Q: Which surface of the target does the binder cover? These are the sequences.

Target, a carboxymuconolactone decarboxylase-like domain-containing protein: MSKLPTPYQEFARKHKAVWKAYDELGAACHRSGPLAPKVRELVKLGMAVGARMEGAVHAHTRRALEVGATPDEIRHAVLLAVTTLGFPTTMAVLTWVEDILRPRKGSRARRR

Starting minibinder, 80 residues: MSDEERLDRLIRTFERFEREVRKINPELAEAARDQIASLREAQEEGRYKDGLEAVDYALDLVAERFGEEYLELFERLERE

Predicted structure:
Amino acid sequence: MSKLPTPYQEFARKHKAVWKAYDELGAACHRSGPLAPKVRELVKLGMAVGARMEGAVHAHTRRALEVGATPDEIRHAVLLAVTTLGFPTTMAVLTWVEDILRPRKGSRARRR
Amino acid sequence: MSDEERLDRLIRTFERFEREVRKINPELAEAARDQIASLREAQEEGRYKDGLEAVDYALDLVAERFGEEYLELFERLERE
Repeated sequence: MSKLPTPYQEFARKHKAVWKAYDELGAACHRSGPLAPKVRELVKLGMAVGARMEGAVHAHTRRALEVGATPDEIRHAVLLAVTTLGFPTTMAVLTWVEDILRPRKGSRARRR
Repeated sequence: MSDEERLDRLIRTFERFEREVRKINPELAEAARDQIASLREAQEEGRYKDGLEAVDYALDLVAERFGEEYLELFERLERE
């Protein structure tokens, strides 16, 4: 089931051509350089951290996991912001990352 | 069993899993290769607990994105 909020889904439906062009631009950006998918997603996470956009931090944390970034690699990417955004701001952003990285029920039960 | 030994065993299971699905589901095989590469990095750097946590997320991805049958396949290979 889609994770998009209803207004966001309605924008995509109502403005299909704009949405398609935006999505294609993103894909083109991903293809236009040599960064491996993990590096690319960690860079995008850093951009979301700098912009202090909670939703984008959530999204790029998930994407980073999908392309194989480990939880500590993701945490490290956030911690790099301390000297740019300051300690209190970086701690707040880290809680957004931990929203995604917090163990889910079932996942922990599978450890041996 | 130590975290190092646990991680090594899980990586080897993932490698067998990738081979089993390579022709059946190429997208899943590619995702598995990405996961294996990062787990090997963690292993080489001695980040065993990080790698073990990452396996949990990788298996969640397998089940949620590709299907429970692939998680079941992984679990069967793990028992072998």

A: Binder helices 2 and 3 cover target residues L65 to R75, where a short loop joins two helices. Further contacts reach the target's K38 and its arginine-rich C-terminal end. Every structure and outcome here is predicted, and none is measured.

Q: With the starting design as the baseline, what's E41W likely to do to binding?

A: Likely diminish it greatly. E41, on binder helix 2, forms a salt bridge with target K38, though it also lies near the acidic target E73. Tryptophan gives no reliable model of the complex; lost charge or added bulk could be responsible.

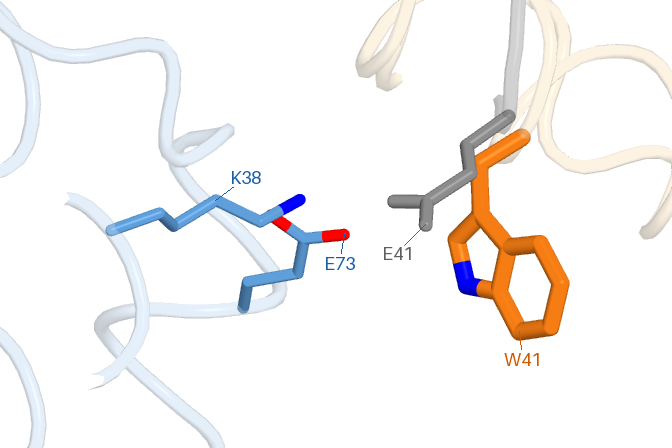
E41W is shown with the old side chain gray, the new one orange, and target K38 and E73 blue. Each close-up shows one of several predicted models, with close polar atoms joined by dashes; the discussion ignores those that don't recur across predictions.

Q: What is the net effect of K49G?

A: Essentially none is predicted. Neither lysine nor glycine holds a steady target contact at this helix 3 position. Elsewhere, binder Y57 gains packing against target R104, while binder D56 loses its contact with target R111.

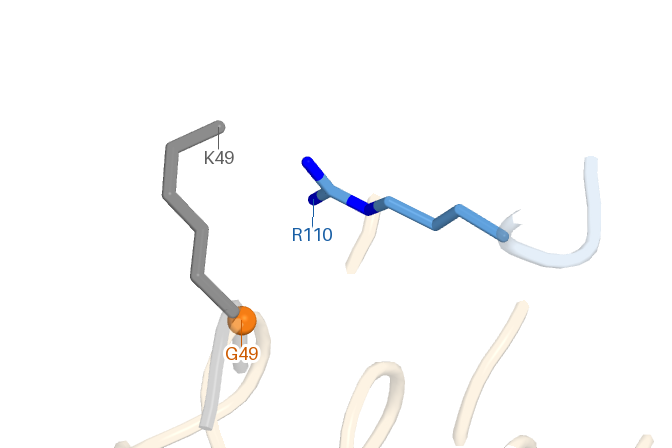
K49G is shown with target R110.

Q: Is binding preserved, improved, or reduced following E53Y?

A: Sharply reduced, by prediction. E53, on binder helix 3, rests against target P71 and forms a salt bridge with target R75. The variant cannot be placed with confidence, plausibly because a bulky, neutral ring cannot replace that charge pairing.

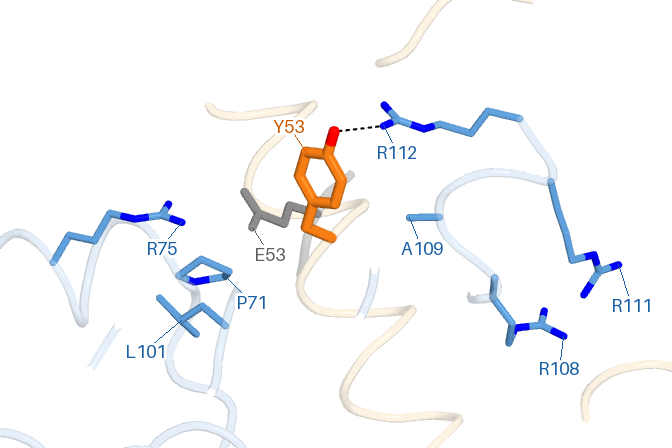
E53Y is shown with target residues including P71 and R75.

Q: I'm tempted to drop D50H. Would I miss a better binder?

A: No, predicted binding falls steeply. D50, on binder helix 3, nestles against target T70 and D72, hydrogen bonding to T70 and the D72 backbone. Histidine leaves the binding mode uncertain. A short carboxylate probably suits the start of this target helix, where backbone amides are exposed, despite D72's like charge.

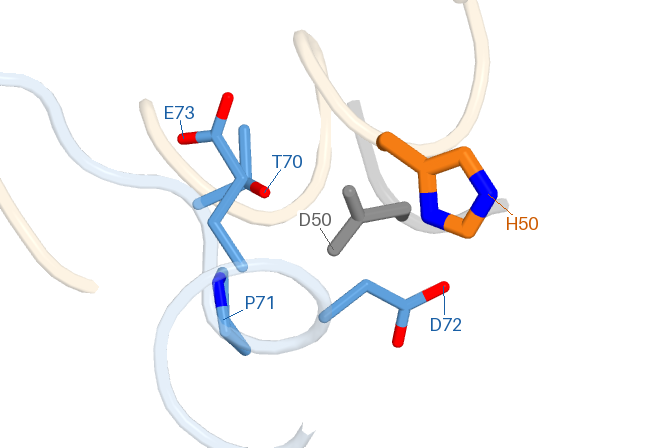
D50H is shown with target T70, P71, D72 and E73.

Q: What's D56N likely to do?

A: Likely very little. D56, on binder helix 3, lies against target R111 in a salt bridge, whereas neutral asparagine makes no lasting contact. That bridge appears dispensable.

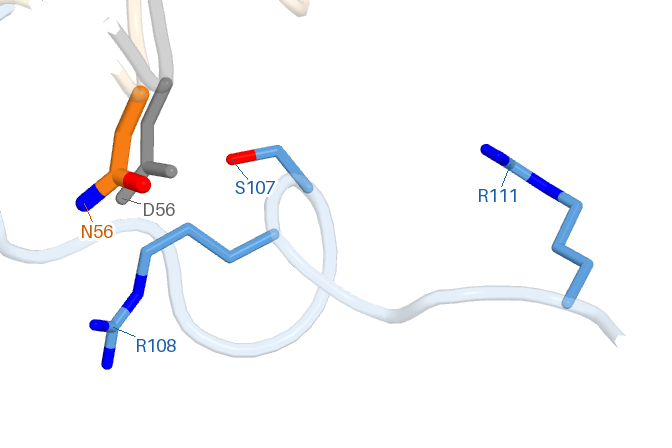
D56N is shown with target S107, R108 and R111.

Q: What is the net effect of altering the baseline with A54G?

A: A net loss in predicted binding. The methyl group of A54, on binder helix 3, sits against target T70. With glycine, no dependable arrangement emerges. Removing the methyl may cost both packing and helix stability.

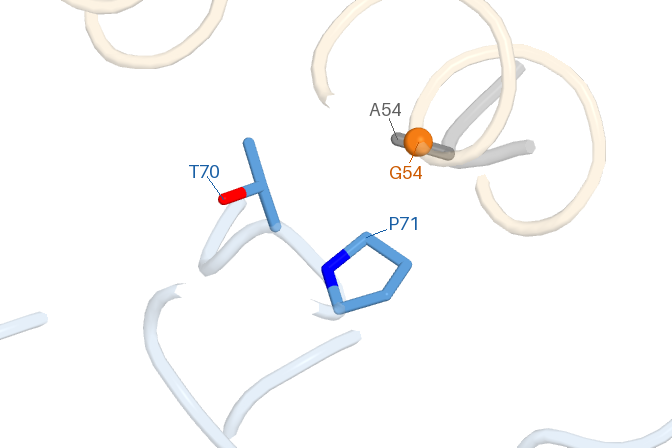
A54G is shown with target T70 and P71.

Q: Does D50Q preserve, improve, or reduce binding?

A: It is predicted to reduce it greatly. Aspartate's hydrogen bonds to target T70 and D72 give way to an uncertain complex. Glutamine can hydrogen bond too, so aspartate's particular reach and charge seem to matter.

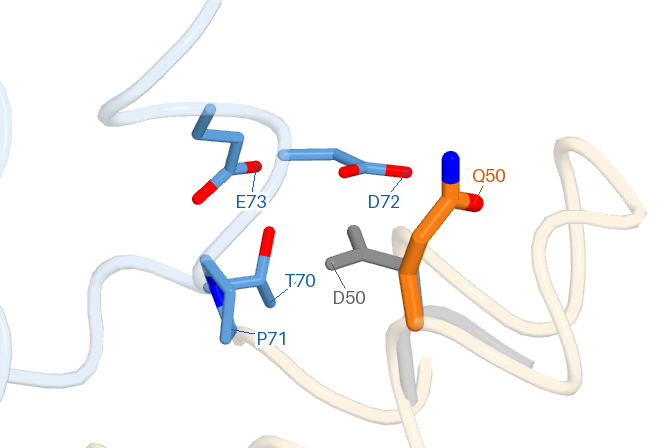
D50Q is overlaid on the baseline's pose, with target T70, P71, D72 and E73.

Q: Would skipping L61F mean missing a better binder?

A: No, it is expected to bind about the same. Leucine and phenylalanine both lean on target E66 from binder helix 3, and the larger ring finds no additional partner.

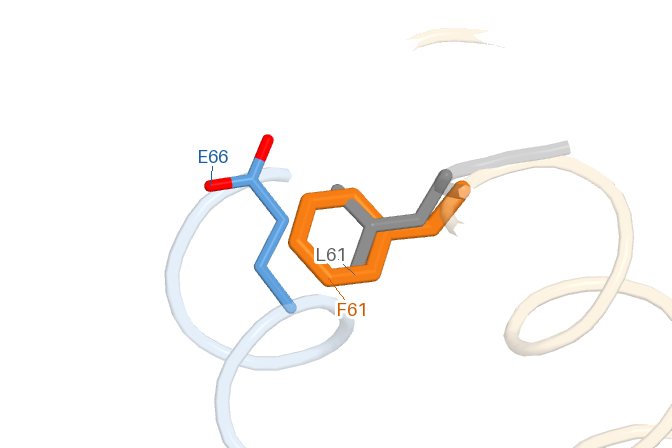
L61F is shown with target E66.

Q: What's D34Y likely to do to binding?

A: Likely enhance it, and this variant becomes the baseline. On binder helix 2, aspartate touches target V67, while tyrosine spans target V67 and P37. An aromatic ring plausibly suits this nonpolar patch better than a charge. Meanwhile, binder R47 loses its hydrogen bond to target T70, and binder D56 its salt bridge to target R111.

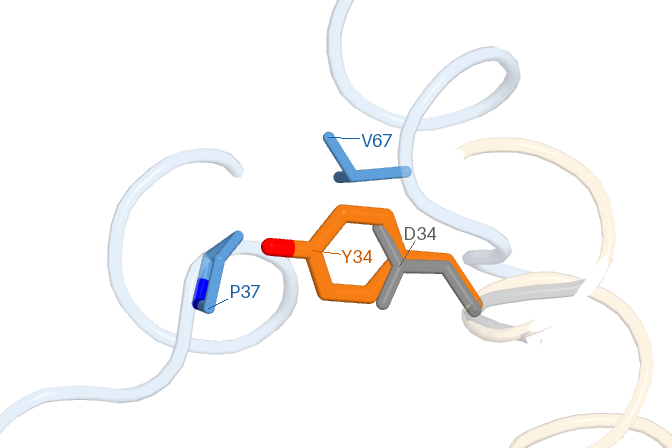
D34Y is shown with target P37 and V67.

Q: What is the net effect of adding S38G?

A: A large predicted gain, so it joins D34Y in the baseline. Serine, on binder helix 2, presses against target G68 and hydrogen bonds to its backbone and to target K38. Glycine only grazes target G68 and T70, but binder loop residue R47 regains its T70 hydrogen bond and packs against target E73. Removing the side chain may let the target loop settle better, outweighing the lost bonds.

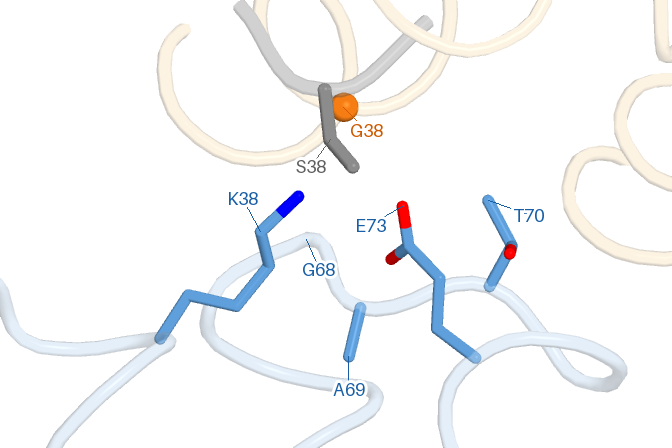
S38G is shown with target K38, G68, A69, T70 and E73.

Q: Is binding preserved, improved, or reduced after D50P?

A: Greatly reduced, in the prediction. Proline still touches target D72 but loses aspartate's hydrogen bonds and its packing against target T70. A new salt bridge from binder R47 to target D72 does not compensate. As with histidine and glutamine, aspartate's bonding geometry seems hard to replace, and proline may also strain the helix.

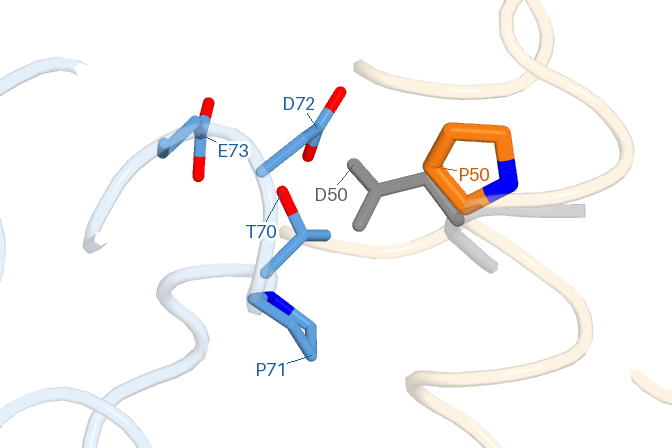
D50P is shown with target T70, P71, D72 and E73.

Q: If I leave out D60Y, do I lose a better binder?

A: No, modelled binding is about level. Aspartate, on binder helix 3, only brushes target R104, S107 and R110, while tyrosine lies against R104. Other packing appears along the target's C-terminal stretch, but binder Y57 loses target P71 and L101, so gains and losses may cancel.

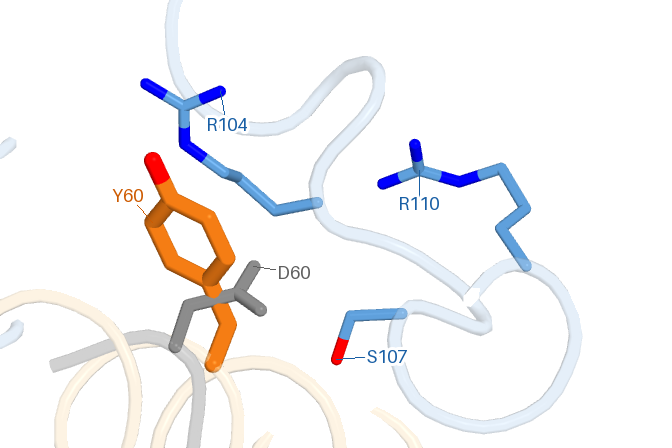
D60Y is shown with target R104, S107 and R110.

Q: What's Y57Q likely to do?

A: Likely enhance binding, and it is carried into the baseline. Tyrosine, on binder helix 3, contacts target L65, P71 and L101 and hydrogen bonds to the target backbone at L101 and R102. Glutamine retains only the leucine packing and the L101 bond. A slimmer, flexible side chain may fit more easily, but the contacts alone don't explain the gain.

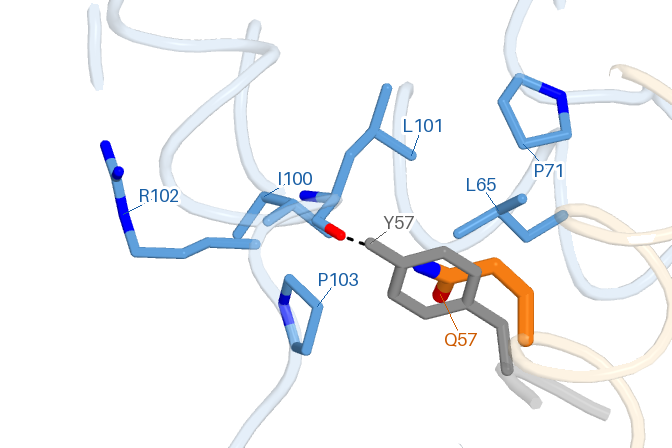
Y57Q is shown with target residues including L65, P71, L101 and R102.

Q: What net effect does Q35N have?

A: Little or none is predicted, so the baseline stands. Glutamine, on binder helix 2, hydrogen bonds to the target backbone at L65 and E66; the shorter asparagine scarcely reaches L65. New packing, of binder L61 on target L65 and binder R65 on target E66, may offset that.

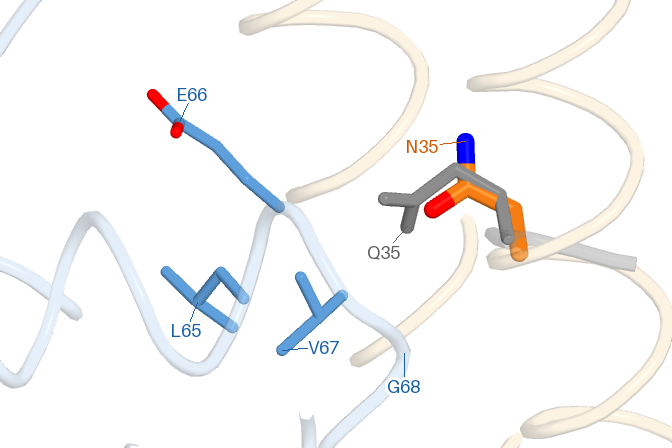
Q35N is shown with target L65, E66, V67 and G68.

Q: Is binding preserved, improved, or reduced with D56E?

A: Preserved, by prediction. In this baseline, binder D56 touches target A109 and pairs with target R112. Glutamate lies against target R108 and forms salt bridges with both arginines. As with D56N, charge pairing here seems to matter little.

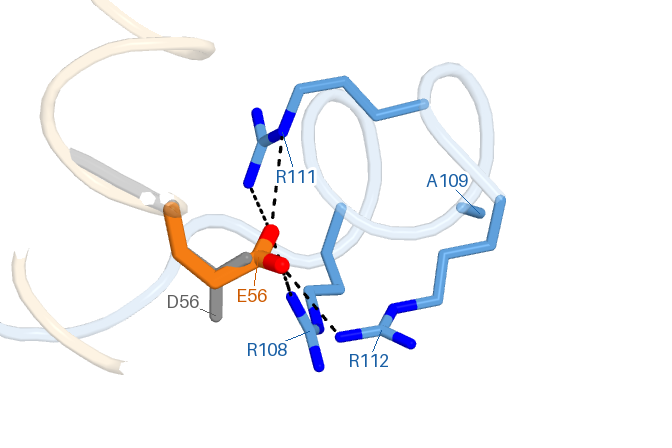
D56E is shown with target R108, A109, R111 and R112.

Q: I'm tempted to drop L10F. Would that cost me a better binder?

A: No, expected binding is about the same. Leucine, on binder helix 1, just skims target R108, and phenylalanine has no persistent contact. Binder D60 gains packing against R108, without evident benefit.

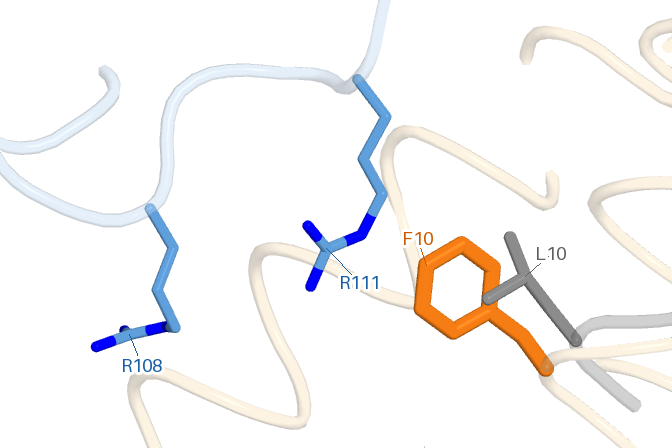
L10F is shown with target R108 and R111.

Q: Which design comes out best overall?

A: The one carrying D34Y, S38G and Y57Q, predicted to bind far better than the start: MSDEERLDRLIRTFERFEREVRKINPELAEAARYQIAGLREAQEEGRYKDGLEAVDQALDLVAERFGEEYLELFERLERE

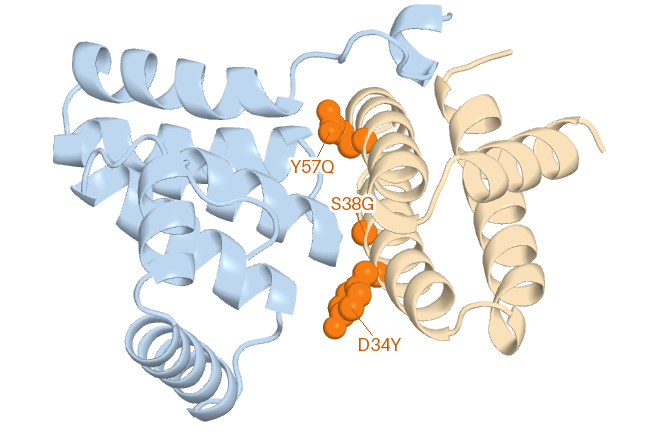
The final complex is shown with the target pale blue, the binder pale orange, and D34Y, S38G and Y57Q as orange spheres.

Q: So what does this target want from a binder?

A: The predictions favor a close fit around target G68 to R75. On the binder, that means aspartate at 50 for hydrogen bonds, alanine at 54 against target T70, and glutamates at 41 and 53 to pair with target K38 and R75. They also favor tyrosine at 34 over the nonpolar patch, glycine at 38 beside the target loop, and glutamine at 57 against the target's leucines.

They disfavor the large aromatics tried at binder positions 41 and 53, histidine, glutamine or proline at 50, and glycine at 54. Positions 10, 35, 49, 56, 60 and 61 tolerate the changes tried, and extra contacts with the target's arginine-rich end bring no clear predicted gain.